Designing a nanobody against an archaeal YgjP-like metallopeptidase domain

The target is an archaeal protein containing a YgjP-like metallopeptidase domain. Its binding site is mostly helical, bordered by loops and short strands, and mixes hydrophobic with charged side chains. The binder is a 113-residue nanobody. Every structure and outcome here is a computed prediction, and none comes from an assay.

Target sequence: MEKLKKLLIELKKEVGVDKDVKLKIVPMKEKIASLSIDTGILRLNRNVIEKLGEEELKYILLHELIHLKVNDVNHGSLFMEELEKYLEFEKTREIEIEMIKKLILEKRVR

Starting nanobody: DVQLVESGGGLVQPGGSLRLSCAASESISGIFFLAWYRQGPGEQRELVAVISNGGHTVYADSVKGRFTISRDNAKNMVYLLMSNLRPEDTAVYYCNRLLGGPWGQGTQVTVSS

Predicted starting complex, target first:
């Protein structure tokens, strides 16, 4: 929890998000994370975050903070332009592939 | 809770192609990973392909180079383009979140000469 809160504070400064963000780690069945743009409540799936390293956790937080910054729940051109300021396309690909691998191993997938 | 409805299955000859569709009941634009699974006769359900929200994909070795997963967030659709189909691809195909959720009825793909 404390590592995630520190990372969130640092990322908010980098991205330029002034809105309050309340981080909650909760059990979730189907989602990796969820964000309420209106309230700033960011929920992270407890079982997922336990399996992920700092780079993947940073990506999840960055992803959600960009939604707050551009005030858009979609992954349109504005979202992608903003994301590219912080992560190259190939680096994002590497992170997402690693997340998939970690999550697939727990589901025993071939 | 999102509901996912599969369609586009059918009977096809070996070497043929099909495009499966998955219609979501609500927005998929916030879903990190969506996937296609399949279950052959007498087999366990297995993962076929995964697509991230950014469009990055992972495939099972058995379908790599032949199947293409895609997503259209604006239309709330996920697709599986299957080419060079083989009898071994005969299965009921399902779409879902990578972490799982309610399963739909699936769509039957039968590859037979």
């Amino acid at each position: 929890m404390e590592k995630l809160k520190k990372l969130l504070i640092e990322l908010k400064k980098e991205v330029g998000v002034d809105k309050d963000v309340k981080l909650k780690i909760v059990p979730m069945k189907e989602k990796i994370a969820s964000l309420s743009i209106d309230t700033g409540i960011l929920r992270l799936n407890r079982n997922v975050i336990e399996k992920l390293g700092e780079e993947e956790l940073k990506y999840i937080l960055l992803h959600e903070l960009i939604h707050l910054k551009v005030n858009d729940v979609n992954h349109g051109s504005l979202f992608m332009e903003e994301l590219e300021k912080y992560l190259e396309f190939e680096k994002t690909r590497e992170i997402e592939i690693e997340m998939i691998k970690k999550l697939i191993l727990e589901k025993r997938v071939r | 809770d999102v509901q996912l409805v599969e369609s586009g299955g059918g009977l096809v000859q070996p070497g043929g192609s099909l495009r499966l569709s998955c219609a979501a009941s609500e927005s998929i634009s916030g879903i990190f990973f969506l996937a296609w699974y399949r279950q052959g006769p007498g087999e366990q359900r297995e993962l076929v392909a995964v697509i991230s929200n950014g469009g990055h994909t992972v495939y099972a070795d058995s379908v790599k180079g032949r199947f293409t997963i895609s997503r259209d967030n604006a239309k709330n659709m996920v697709y599986l383009l299957m080419s060079n189909l083989r009898p071994e691809d005969t299965a009921v195909y399902y779409c879902n979140r990578l972490l799982g959720g309610p399963w739909g009825q699936g769509t039957q793909v039968t590859v037979s000469s």

Residues are numbered sequentially along each chain, without an antibody numbering scheme. Each round mutates the incumbent, the best design so far, and only an improvement replaces it. Mutated residues belong to the binder, and the partners they contact belong to the target.

1. The first round makes N53F and G54S in CDR2. Asn53 hydrogen-bonds to His75, while Gly54 only grazes Glu96. Predicted affinity goes up, and both mutations are kept. Phe53 packs against Tyr59, His63, His75, Phe79, Met80 and Leu83, and Ser54 hydrogen-bonds to Glu96. A ring suits the largely aromatic and hydrophobic patch, and a hydroxyl suits the carboxylate, so either may contribute.

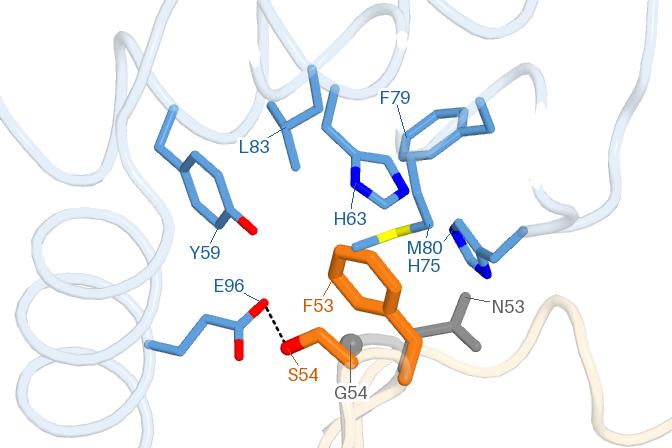
N53F and G54S near target His63, Phe79, Met80 and Glu96, with old side chains gray, new ones orange and target residues blue. These views use one predicted model apiece and draw its polar contacts as dashes; a bond that most other predictions lack is treated as absent in the text.

2. H56N and V58A also alter CDR2. His56 lies against Phe89, Thr92 and Arg93 and hydrogen-bonds to Glu96; Val58 touches Ile97 and Ile100. This form is predicted to grip the target about as tightly, so the incumbent stays. Asn56 hydrogen-bonds to Arg93 and Glu96, and Ala58 retains only Ile100. The new bond may offset the lost packing.

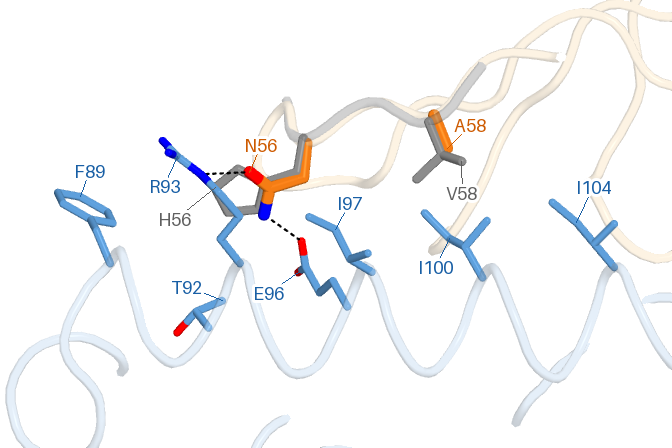
H56N and V58A near target Arg93, Glu96, Ile97 and Ile100.

3. F53Q, S54K and H56E replace the ring in the hydrophobic patch and two hydrogen-bonding partners of Glu96. Against the incumbent, the variant is computed to be far worse. No reliable binding pose emerges, so its contacts cannot be read. Losing the ring and bringing another carboxylate toward Glu96 are plausible causes.

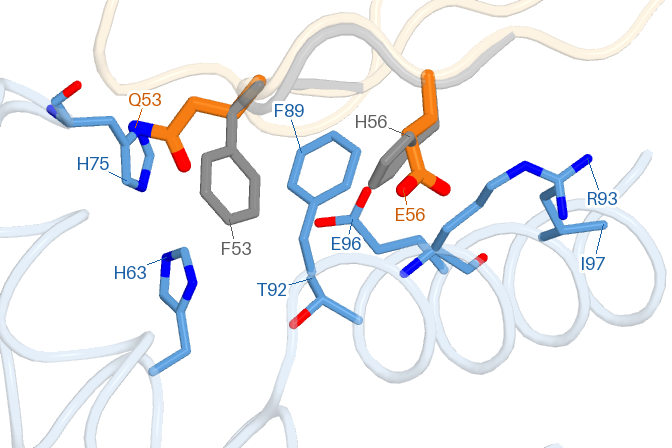
F53Q and H56E, laid onto the earlier design's pose, near target His63, His75, Arg93 and Glu96.

4. H56G removes the side chain that meets Phe89, Thr92, Arg93 and Glu96. The prediction is a probable improvement, and Gly56 is carried forward. Glycine itself makes little contact, but the backbone of binder Ser54 gains hydrogen bonds to Arg93 and Glu96, and binder Ser52 packs on Glu96. Removing bulk apparently lets the loop settle against the helix, so a residue with many contacts can still be worth replacing.

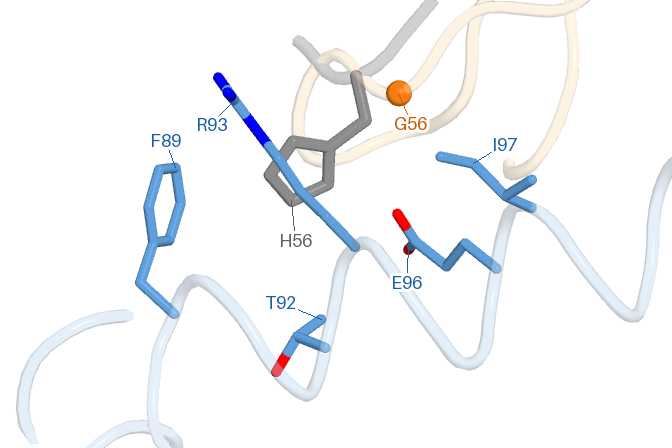
H56G near target Phe89, Thr92, Arg93 and Glu96.

5. F32Y, G56Y and L99N span all three CDRs. Phe32 packs on Ile32, Tyr59 and His63, Gly56 skims the helix around Arg93, and Leu99 rests on Glu30 and Val48. Predicted affinity falls sharply. Tyr32 adds hydrogen bonds to Glu64 and the Ile60 backbone, Tyr56 packs on Arg93, Ile97 and Ile100, and Asn99 bonds to the Glu30 backbone. Meanwhile, several contacts with target His75 disappear. The loss cannot be assigned to one mutation.

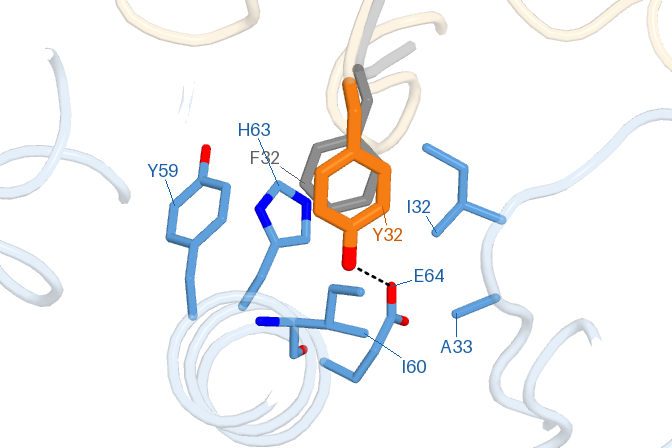
F32Y near target Ile32, Tyr59, Ile60, His63 and Glu64.

6. F53S, S54G and G56H rework CDR2. Phe53 contacts His63, His75, Phe79 and Met80, Ser54 bonds to Arg93 and Glu96, and Gly56 makes little contact. The variant is expected to grip far less tightly. Ser53 reaches only His75, Gly54 loses the hydrogen bonds, and His56 resumes its old contacts. Together they appear to undo the gains of rounds 1 and 4.

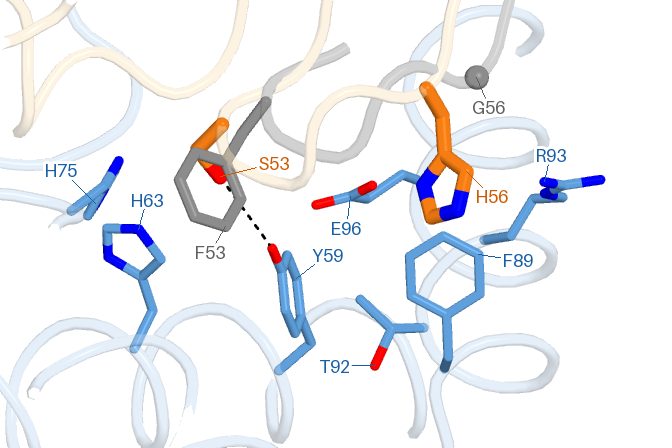
F53S and G56H near target His63, His75, Arg93 and Glu96.

7. L99N is tested alone, replacing the CDR3 leucine that packs on Glu30 and Val48. The comparison predicts a worse binder. Asn99 merely brushes Lys29, Glu30, Val48 and Lys107. A shorter, polar side chain seems a poor substitute for leucine against valine and the aliphatic part of glutamate.

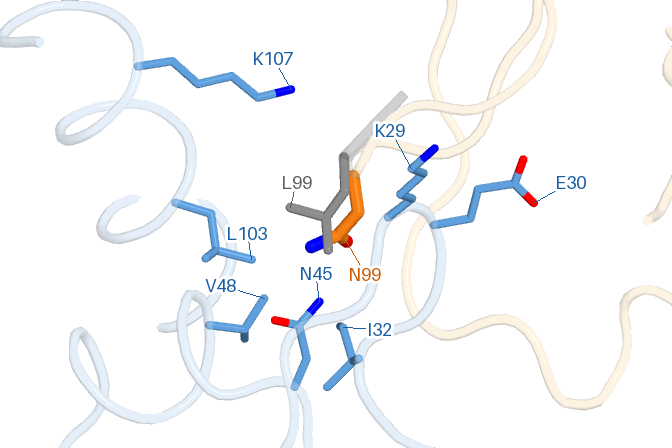
L99N near target Lys29, Glu30, Val48 and Lys107.

8. G30N adds a side chain in CDR1, where the Gly30 backbone hydrogen-bonds to His75. The computed result is a probable wash, and the mutation is dropped. Asn30 loses that bond and only grazes His67, suggesting that the bond contributes little.

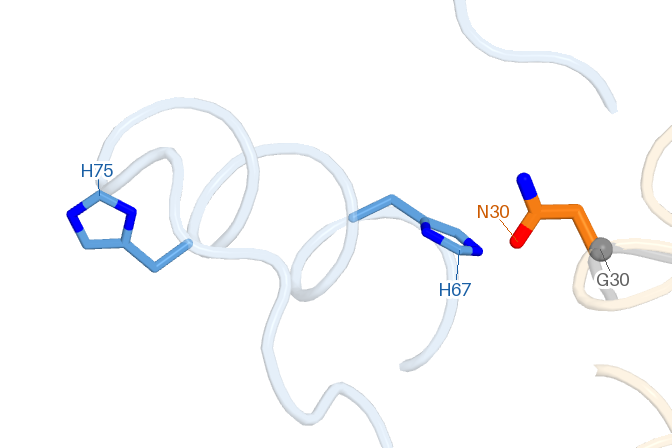
G30N near target His67 and His75.

9. G56Y and G100L enlarge two glycines, one in CDR2 skimming Arg93, Ile97 and Ile100, the other in CDR3 skimming Glu30. Modelled affinity goes down. Tyr56 packs on those three helix residues and Leu100 on Lys107, so the contacts alone do not explain the decline. One or both loops may need glycine's small size or backbone freedom.

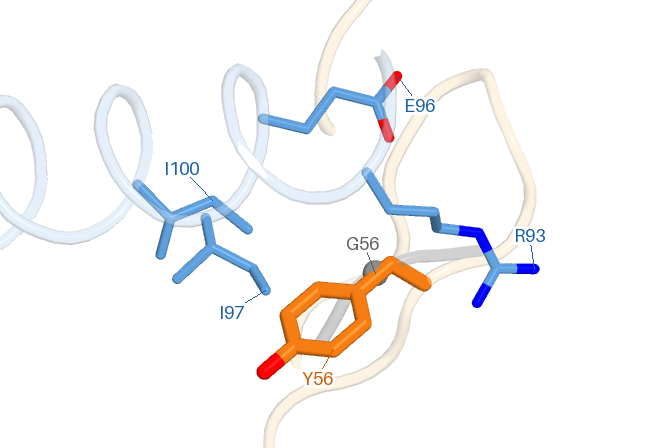
G56Y near target Arg93, Glu96, Ile97 and Ile100.

10. G30N, S54G and G56H change the glycine bonded to His75, the serine bonded to Arg93 and Glu96, and the glycine beside Arg93. The predicted grip is much weaker. Asn30 and Gly54 make little contact, and His56 packs on Phe89 and Arg93 without bonding to Glu96. Since G30N alone is neutral, the CDR2 pair is the likelier cause, even with binder Phe53 in place.

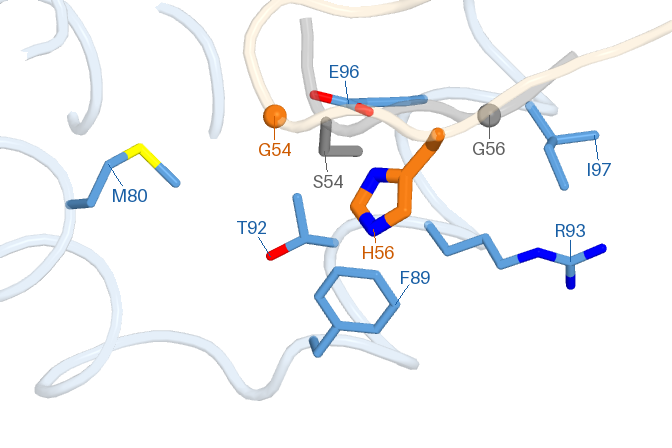
S54G and G56H near target Phe89, Arg93 and Glu96.

11. G30D and F32Y in CDR1 accompany L98D in CDR3. Gly30 bonds to His75, Phe32 packs on Ile32, Tyr59 and His63, and Leu98 contacts Ile100, Leu103, Ile104 and Lys107. The variant is computed to be better and becomes the incumbent. Tyr32 keeps the ring contacts, adds Ile60 and hydrogen-bonds to Glu64. Asp30 scarcely touches the target, and Asp98 lies against Ile32, while binder Phe33 and Val50 pick up Ile104. The tyrosine hydroxyl is an attractive explanation, but no variant isolates it, and it also appears in the unsuccessful round 5.

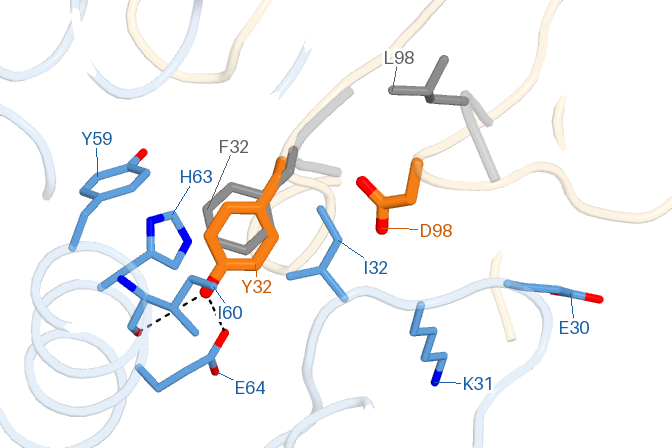
F32Y and L98D near target Ile32, Tyr59, His63 and Glu64.

12. G56Y and G100L return on the new incumbent, where Gly56 grazes Arg93 and Ile97, and Gly100 grazes Lys29 and Glu30. The model indicates a probable impairment. Tyr56 packs on Arg93 and Ile97, and Leu100 on Glu30, Lys31 and Val48. However, the pose shifts, and binder Phe33 and Val50 lose Ile104. The added bulk may displace useful packing elsewhere.

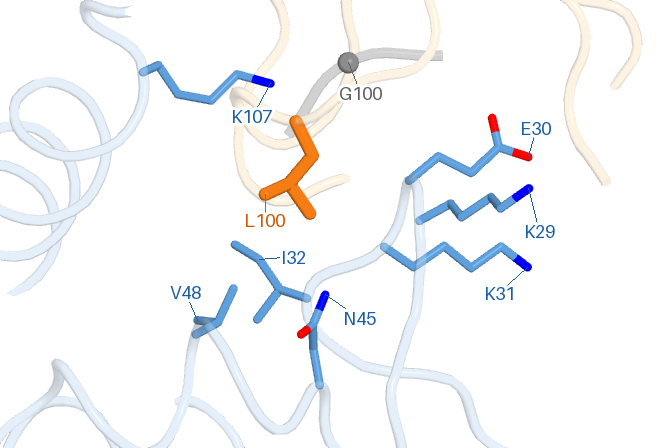
G100L near target Glu30, Lys31 and Val48.

13. Y32S in CDR1 is combined with V50F and G55A in CDR2. Tyr32 sits among Ile32, Tyr59, Ile60 and His63 and bonds to Glu64, Val50 covers Ile100 and Ile104, and Gly55 grazes Arg93. Predicted affinity drops steeply. Ser32 loses both the packing and the bond, whereas Phe50 and Ala55 keep their predecessors' partners. The missing ring is the most evident cause, though crowding by the other two remains possible.

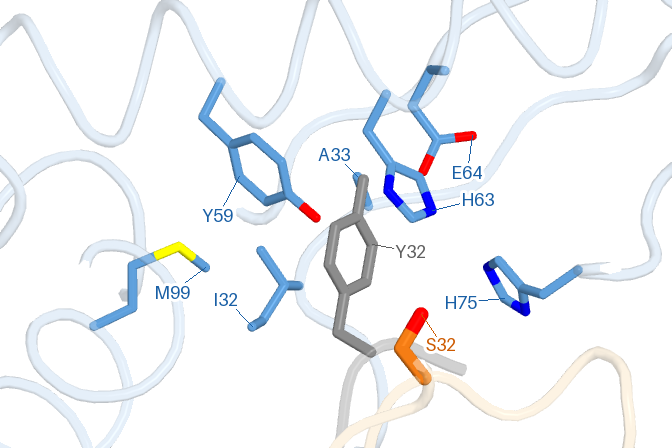
Y32S near target Ile32, Tyr59, His63 and Glu64.

14. S29F replaces a CDR1 serine that lightly touches His67 and His75. This form is predicted to hold the target just as tightly and is not kept. Phe29 packs on His67, Gly76 and Phe79. Extra contact here, as with the change in round 8, seems to count for little, and the structure offers no clear reason.

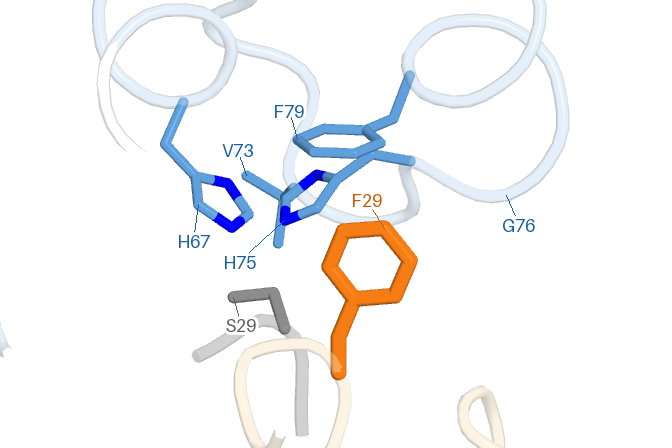
S29F near target His67, Gly76 and Phe79.

15. F53Y, G56R and V58P alter CDR2. Phe53 packs on His63, Phe79 and Met80, Gly56 skims Arg93 and Ile97, and Val58 covers Ile97 and Ile100. Relative to the incumbent, predicted binding is far worse. Tyr53 gains hydrogen bonds to Tyr59 and His63, but Arg56 brings positive charge next to Arg93, and Pro58 loses Ile97. The backbone of binder Ser54 also loses its bond to Arg93. Repulsion or backbone strain may outweigh the new bonds.

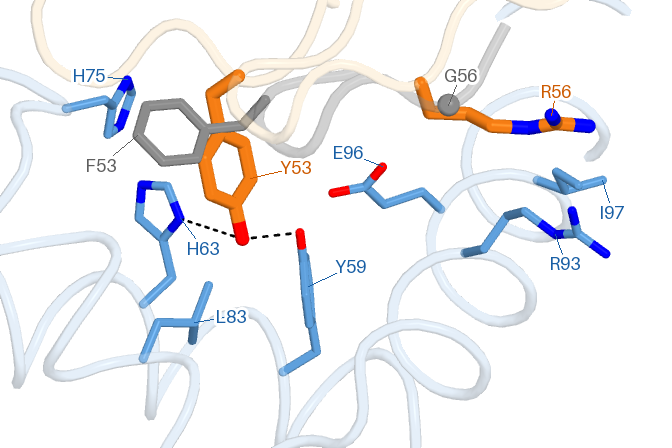
F53Y and G56R near target Tyr59, His63, Arg93 and Ile97.

16. S54A in CDR2 joins D98S and G101T in CDR3. Ser54 bonds to Arg93 and Glu96 through both side chain and backbone, Asp98 touches Ile32, and Gly101 grazes Glu30. The computation points to a probable impairment. Ala54 keeps only the backbone bonds, Ser98 moves to Ile104, and Thr101 makes little contact. Loss of the hydroxyl at 54 is a plausible cause, consistent with rounds 6 and 10, though never tested alone.

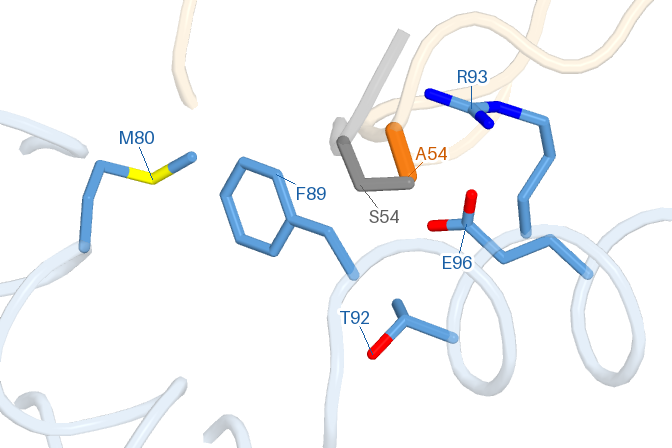
S54A near target Thr92, Arg93 and Glu96.

17. G56Y is paired with L99N. Gly56 skims Arg93 and Ile97, while Leu99 packs on Glu30, Ile32 and Val48 and makes backbone hydrogen bonds to Glu30 and Lys107. Predicted affinity goes down. Tyr56 packs on Arg93, Ile97 and Ile100, and Asn99 keeps the backbone bonds but packs only on Val48. Reduced packing at 99 fits round 7, and every variant carrying Tyr56 also fares poorly.

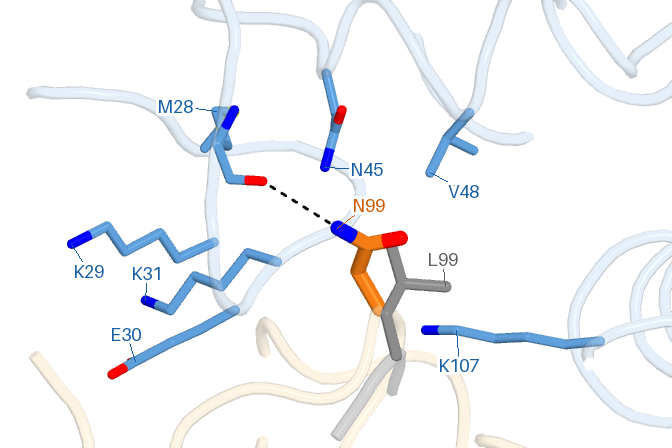
L99N near target Glu30, Val48 and Lys107.

The best design is that of round 11, carrying G30D, F32Y, N53F, G54S, H56G and L98D. It is predicted to bind far better than the starting nanobody, with a confidently modelled interface.

Final nanobody: DVQLVESGGGLVQPGGSLRLSCAASESISDIYFLAWYRQGPGEQRELVAVISFSGGTVYADSVKGRFTISRDNAKNMVYLLMSNLRPEDTAVYYCNRDLGGPWGQGTQVTVSS

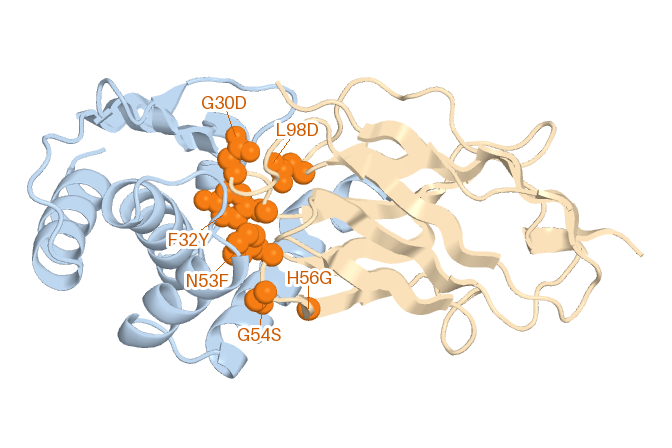
The final complex, with the target pale blue, the binder pale orange and side chains that differ from the start as orange spheres.

For this target, the predictions favor two aromatic anchors on the binder: tyrosine at 32, packing on target Tyr59 and His63 and bonding to Glu64, and phenylalanine at 53, against His63, Phe79 and Met80. They favor serines at 52 and 54 facing Glu96, with Ser54 also engaging Arg93, and glycine at 56 to give that loop room. Binder Phe33, Leu47, Val50 and Val58 supply hydrophobic cover for target Ile97, Ile100 and Ile104, while leucine at 99 suits the region around Glu30 and Val48. Binder positions 29 and 30 appear tolerant, and aspartate is accommodated at 98.

The predictions disfavor asparagine at 99 and bulky or charged residues at 56. On evidence from combined mutations only, they also disfavor shrinking either aromatic anchor, removing the hydroxyl at 54 and placing leucine at 100. New contacts are best judged alongside those they disturb.